# A nanobody against a ribonuclease inhibitor-like protein

A tyrosine, the only aromatic residue in the site, sits on a strand near the N terminus of our target, a ribonuclease inhibitor-like protein from Siluroidei. Beside the strand lies a helix bearing leucine and valine. All structures and binding changes here are computed, not measured.

Target: MTELYLSYNNVGDSGVKSLSAVMENPQCKLEILRLWKCGVSDEGCAALTSALRSNPSHLRKLNLSENKIGDSGKKLLSALKDDEHYKLQTLQ

Starting nanobody: QVQLQESGGGLVQAGGSLRLSCAASERTFSIFLMGWFRQGPGKEREFAAAILLFADTTYYADSVKGRFTISRDNDKNTVYLQMNSLKPDDTAVYYCAAPQIVHLGGIHRPPEYGYWGQGTQVTVSS

In silico complex, binder last:
Amino acid sequence: MTELYLSYNNVGDSGVKSLSAVMENPQCKLEILRLWKCGVSDEGCAALTSALRSNPSHLRKLNLSENKIGDSGKKLLSALKDDEHYKLQTLQ
Amino acid sequence: QVQLQESGGGLVQAGGSLRLSCAASERTFSIFLMGWFRQGPGKEREFAAAILLFADTTYYADSVKGRFTISRDNDKNTVYLQMNSLKPDDTAVYYCAAPQIVHLGGIHRPPEYGYWGQGTQVTVSS
Repeated sequence: MTELYLSYNNVGDSGVKSLSAVMENPQCKLEILRLWKCGVSDEGCAALTSALRSNPSHLRKLNLSENKIGDSGKKLLSALKDDEHYKLQTLQ
Repeated sequence: QVQLQESGGGLVQAGGSLRLSCAASERTFSIFLMGWFRQGPGKEREFAAAILLFADTTYYADSVKGRFTISRDNDKNTVYLQMNSLKPDDTAVYYCAAPQIVHLGGIHRPPEYGYWGQGTQVTVSS
């Protein structure tokens, strides 16, 4: 079980893009990702969503609360929440 | 099972430099942070430095900040510790370690780390 608690840090869209490049590999078995208050915007959401399309079977919990996510980011995250191909149990 | 192996330790005069390497076994796609700890004679194991493997975000103990630099080469599954301006107090066995659960509030705590190398001796003489 692999968990990543990065909340309240200056991760930003750049850090999320770099993390997403690792997460897109199906051998990455990350299950919990907490990015509360990390400066993530719609760009970071797009990168995360793209990575999860390539590796949908492992991430169960994602927290992106208190970031800079606008309408397009929210739409991308909503699509993950409603799609049964993802193992996502919790999305904030 | 992830295995970690340190190298690059040795004897050096005060003011000198050494570069330690920590090689991970192949295909470590679920390790996101690597750290260095050290244990001096008669002391407890203490945090020295850590790096996020997907970014170049680094963390240092106050005692080494400005003298040590941690870096990574993900293609080689290797993390480095460049140690400059070495002092006799830096004499220790240096261990690399990796947690399975990354919690940034706990990166200085040895029990947070589930994978440990065997250690490499660094001796700094006067």

Numbering runs sequentially along each chain, with no antibody scheme. Initially the binder's CDR3 pairs with the target's strand at E3 and Y5, while CDR1 and CDR2 reach across to the helix. Each mutant is compared with the working design, the best so far.

## 1. T57N

Binder T57, in CDR2, has no persistent contact with the target. The T57N mutant's affinity is estimated to be higher than the starting design's, and it becomes the working design. The asparagine grazes target N9, N10 and V11; its slightly longer polar side chain probably just reaches this loop.

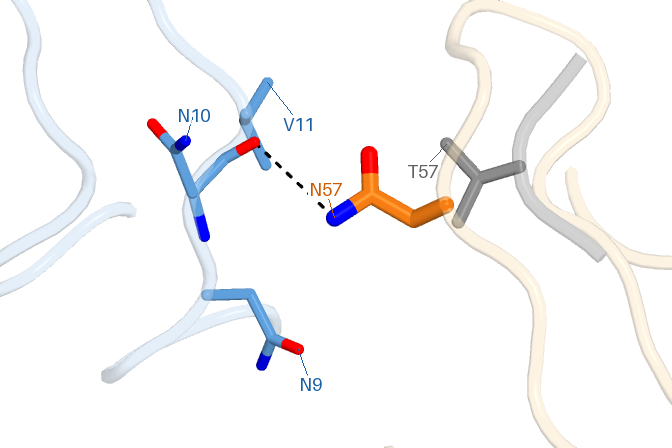
T57N near target N9, N10 and V11, with the old side chain gray, the new one orange and target residues blue. Dashes in these pictures mark polar contacts in a single prediction; only those that persist from model to model count as bonds in the text.

## 2. F54P and V102Y

Binder F54 rests against target L4, L6, S18 and L19, while V102 touches L4 and pairs its backbone with E3 and Y5. With F54P and V102Y, predicted affinity is sharply lowered. No reliable pose emerges. Proline gives up the aromatic ring and tyrosine may crowd the paired strands, so either could be responsible.

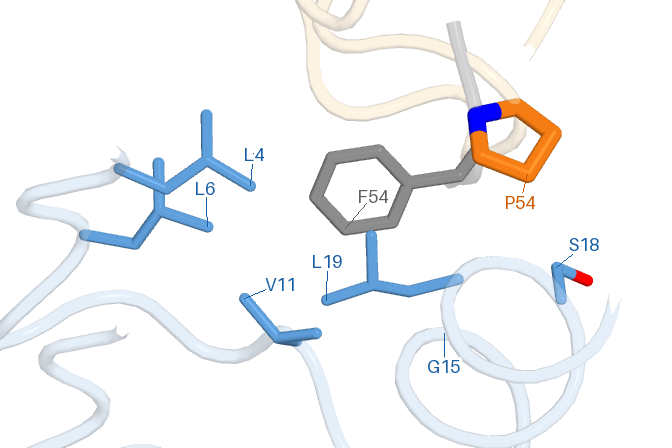
F54P, laid onto the earlier pose, near target L4, L6, S18 and L19.

## 3. S30R, F32L, L52V and L104M

Binder S30 grazes target T2, F32 covers T2, L4, L19 and V22, L52 brushes L6, and L104 meets L6 and N9. Were the binder to take on these replacements, the predicted result would be a large loss of binding. The complex cannot be modelled with confidence. Shrinking F32 may leave a hydrophobic gap, though it is only one suspect.

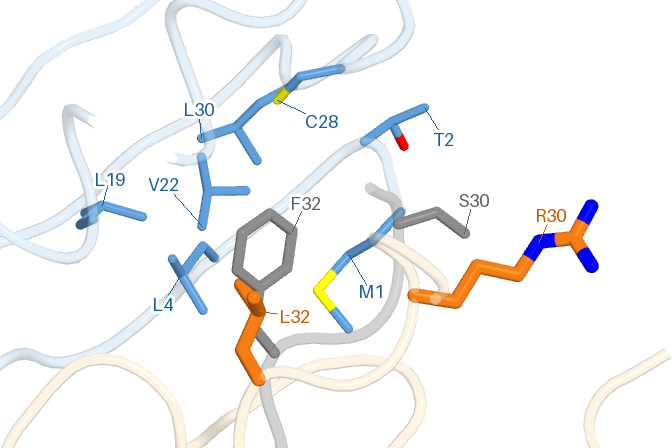
F32L and S30R near target T2, L4, L19 and V22.

## 4. S30T and F54N

Binder S30 lies at the fringe by target T2, and F54 among the leucines. For this mutant, predicted binding deteriorates severely, and its placement is uncertain. A small polar amide seems a poor partner for leucines, although S30T may contribute.

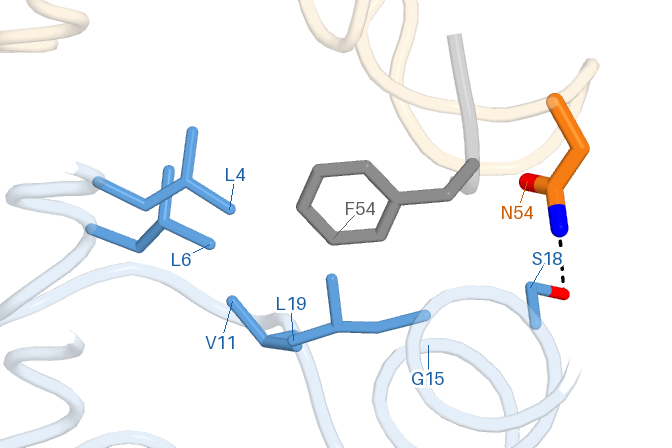
F54N near target L4, L6, S18 and L19.

## 5. F54N and H103L

The same replacement of F54 now accompanies one at binder H103, which lies against target Y5. Affinity is estimated to be far below the working design's, again without a dependable pose. The shared F54N is the simplest explanation, but it is never tested alone.

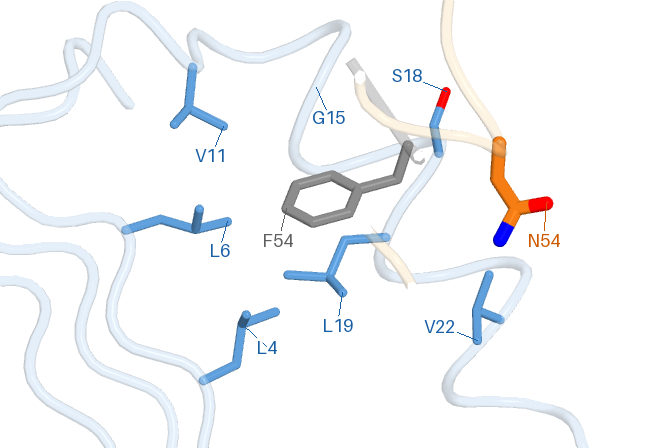
F54N near target L4, L6, L19 and V22.

## 6. S30N and Q100S

Binder S30 only skims target T2, and Q100 now makes a backbone hydrogen bond with E3. With S30N and Q100S, predicted affinity is raised, and both are carried forward. N30 hydrogen-bonds to the backbone of target Q27 and K29 and nestles against C28, while S100 keeps the E3 bond. The amide's reach into this loop is the likelier source of the gain, though the replacements are not separated.

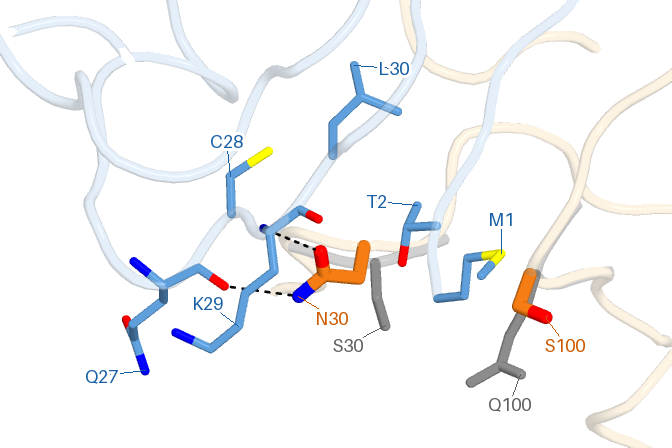
S30N and Q100S near target M1, T2, Q27, C28 and K29.

## 7. F29L and F54L

Binder F29 lies over target V22, N25, Q27 and C28, and F54 bridges strand and helix. Putting leucine at both would bring a large predicted loss of binding. No pose is trustworthy, which suggests that hydrophobicity alone is insufficient at one or both positions.

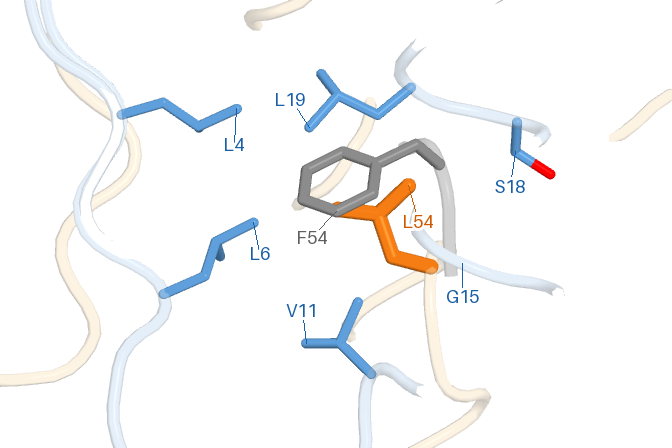
F54L near target L4, L6, S18 and L19.

## 8. T28V, F29Y, N57S and S100R

Binder T28 grazes target V22, which F29 also covers; N57 brushes the N9 loop, and S100 bonds to E3. Here modelled binding deteriorates greatly. V28 and S57 lose contact, Y29 leaves V22, and R100 lacks the E3 bond. Binder L104 gains contact with N9, but the scattered losses apparently outweigh it.

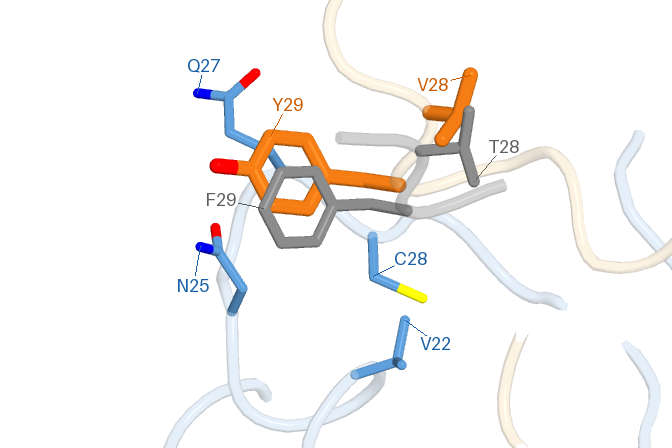
F29Y and T28V near target V22, N25, Q27 and C28.

## 9. Y59F and S100G

Binder Y59 hydrogen-bonds to target N9, and S100 to the backbone of E3. This mutant's affinity is estimated to be lower than the working design's. Both bonds disappear: phenylalanine has no hydroxyl to offer, and glycine may leave the backbone too flexible. Either loss could account for the drop.

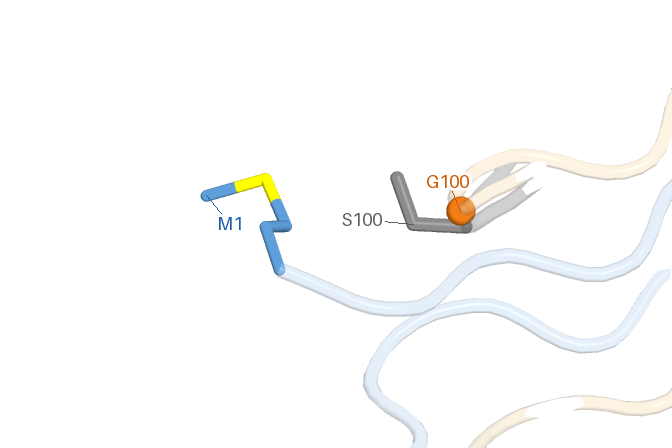
S100G near target M1.

## 10. D56A, L104I, G105E and G106R

Of these binder residues, only L104 steadily touches the target, at L6. With all four replacements, predicted affinity is raised, and this becomes the working design. I104 keeps L6 and adds a backbone bond with target Y5, E105 skims S7, and A56 and R106 make no lasting contact. Isoleucine's preference for strand geometry may help, but no single replacement can take the credit.

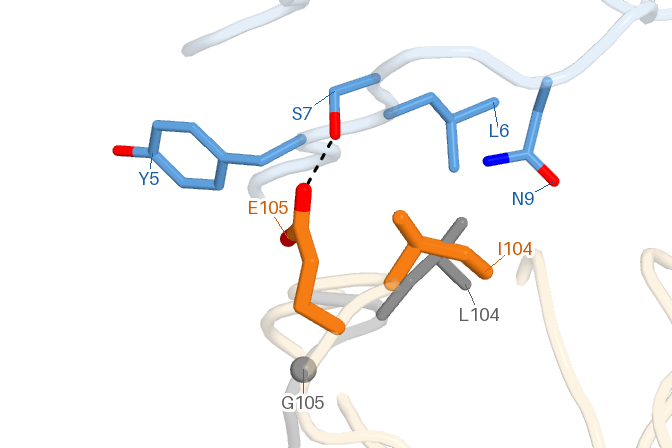
L104I and G105E near target Y5, L6, S7 and N9.

## 11. I101L

Binder I101 lies across target E3 and Y5. Were it to become leucine, the predicted result would be weaker binding. L101 keeps E3 but loses Y5, and neighboring S100 loses its backbone bond. Since the side chains are isomers, shape is the likely cause: branching at the beta carbon appears to suit contact with the tyrosine.

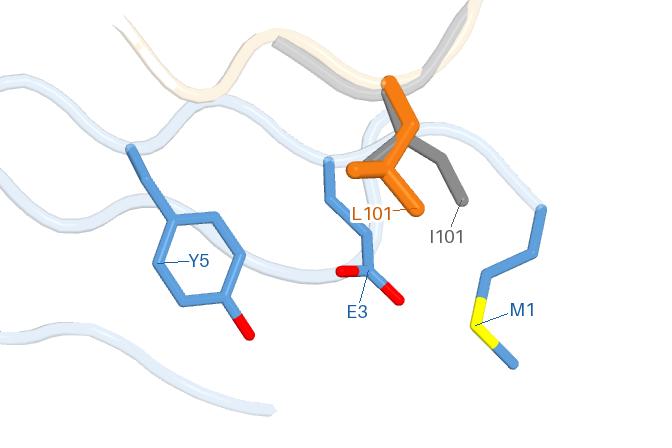
I101L near target M1, E3 and Y5.

## 12. N30S, A56D, I101T and I104L

Binder N30 bonds to the backbone of target Q27 and K29, A56 is free, I101 spans E3 and Y5, and I104 meets Y5 and L6. Predicted binding deteriorates sharply for this mutant. S30 loses the loop bonds, S100 its E3 bond, and L52 and F54 their contacts with L6 and L4, respectively. T101 still reaches Y5, and L104 retains its backbone bond, which therefore does not require isoleucine. The damage looks distributed.

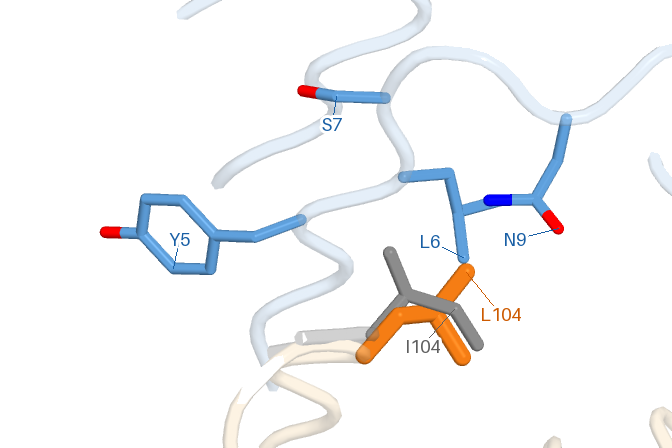
I104L near target Y5, L6, S7 and N9.

## 13. F29M and S100N

Binder F29 covers target V22, N25, Q27 and C28, and S100 pairs with E3. The mutant's affinity is estimated to fall below the working design's. Both new residues keep the same partners, so the contacts do not explain the decline.

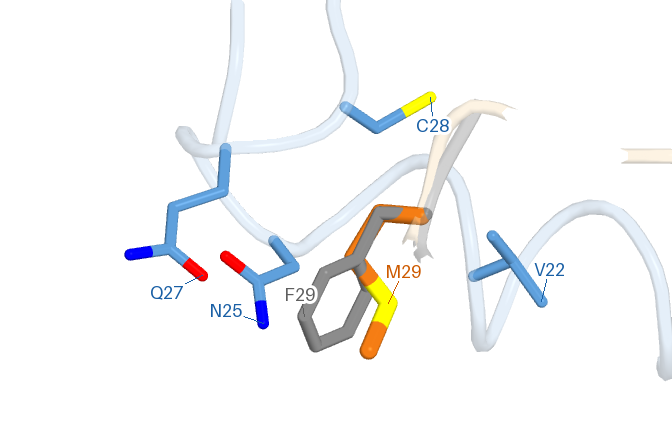
F29M near target V22, N25, Q27 and C28.

## 14. N30S, N57S, I104L and R106L

Binder N30 grips the target's Q27–K29 loop, N57 grazes N9 through V11, I104 meets Y5 and L6, and R106 has no partner. With these replacements, predicted affinity is greatly lowered. S30 retains only T2 and S57 loses contact, although L104 adds N9 and F54 adds G15. Losing the N30 hydrogen bonds is a plausible common cause with mutant 12, though both also carry I104L.

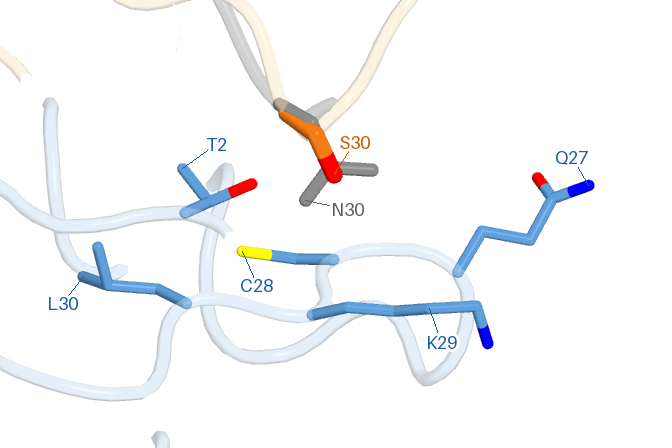
N30S near target T2, Q27, C28 and K29.

## 15. N30M, F54Y, Y59H and I101F

Binder N30 and Y59 hydrogen-bond to target loops, F54 now contacts L4, V11, S18 and L19, and I101 spans E3 and Y5. Replacing all four would cause a large predicted loss of binding. No convincing pose remains. Methionine cannot reproduce the amide's bonds, and a hydroxyl may be unwelcome among leucines, but the causes cannot be disentangled.

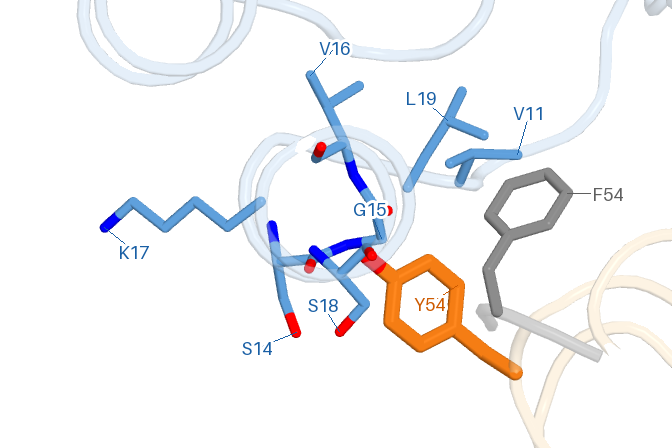
F54Y, laid onto the earlier pose, near target V11, G15, S18 and L19.

## 16. I104S

Binder I104 touches target L6 and pairs its backbone with Y5. For the I104S mutant, predicted binding persists essentially unchanged, and the working design keeps isoleucine. Serine preserves both interactions and adds hydrogen bonds to N9 and the S7 backbone, while binder N30 loses its packing against K29. Polar bonds may compensate for the smaller hydrophobic surface.

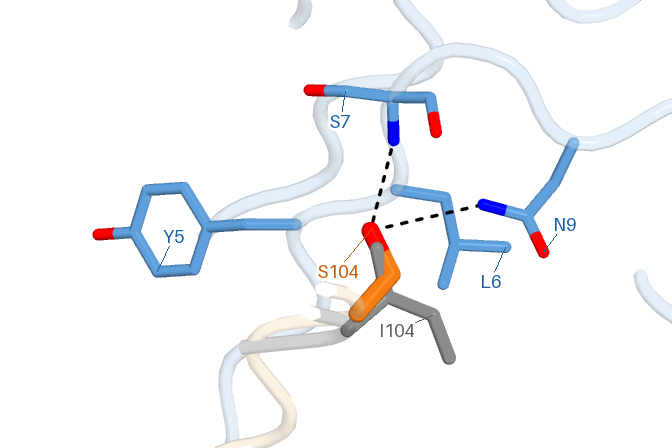
I104S near target Y5, L6, S7 and N9.

## 17. F54I and I101L

Binder F54 sits among target L4, V11, S18 and L19, and I101 against E3 and Y5. This mutant's affinity is estimated to be far below the working design's. I54 retains only L19, L101 trades Y5 for T2, and S100 loses its bond. Because I101L alone costs less, F54I appears to add its own penalty, probably because isoleucine cannot span strand and helix.

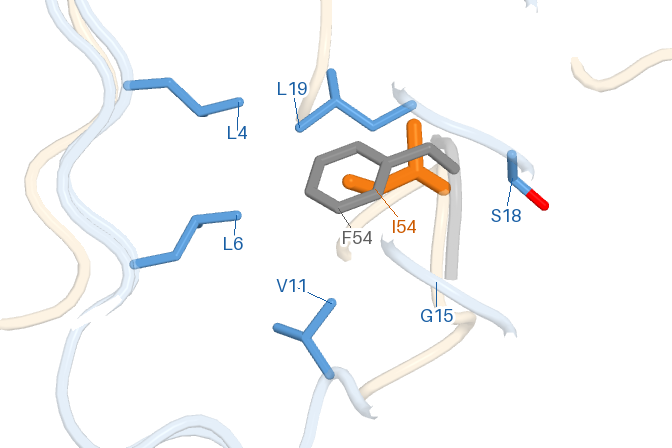
F54I near target L4, V11, S18 and L19.

## What the target wants

The best design is mutant 10, carrying S30N, D56A, T57N, Q100S, L104I, G105E and G106R. Its modelled interface is confident, and it is predicted to bind far better than the start.

Final nanobody: QVQLQESGGGLVQAGGSLRLSCAASERTFNIFLMGWFRQGPGKEREFAAAILLFAANTYYADSVKGRFTISRDNDKNTVYLQMNSLKPDDTAVYYCAAPSIVHIERIHRPPEYGYWGQGTQVTVSS

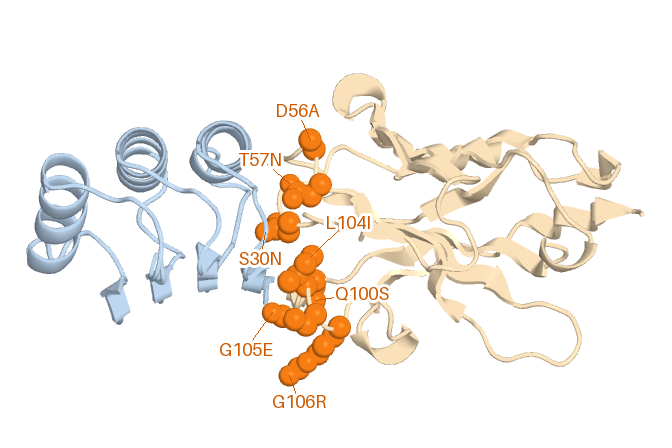
The final complex, with the target pale blue, the binder pale orange and side chains that differ from the start as orange spheres.

The predictions favor phenylalanines at binder positions 32 and 54, over the hydrophobic patch around target L4 and L19, and another at 29, by V22 and C28. The evidence is strongest for F54, although it is never replaced alone. They also favor polar groups that reach the flanking loops: N30 for the backbone of target Q27 and K29, Y59 for N9, and N57 lightly touching nearby.

Along the target's strand, the models favor backbone pairing with E3 and Y5 through binder S100, V102 and I104, with I101 and H103 against the tyrosine. Position 104 accepts isoleucine or serine about equally. They argue against leucine at 101 and, less directly, against smaller or more polar residues at 54 and replacements that give up the loop hydrogen bonds or the pairing with E3.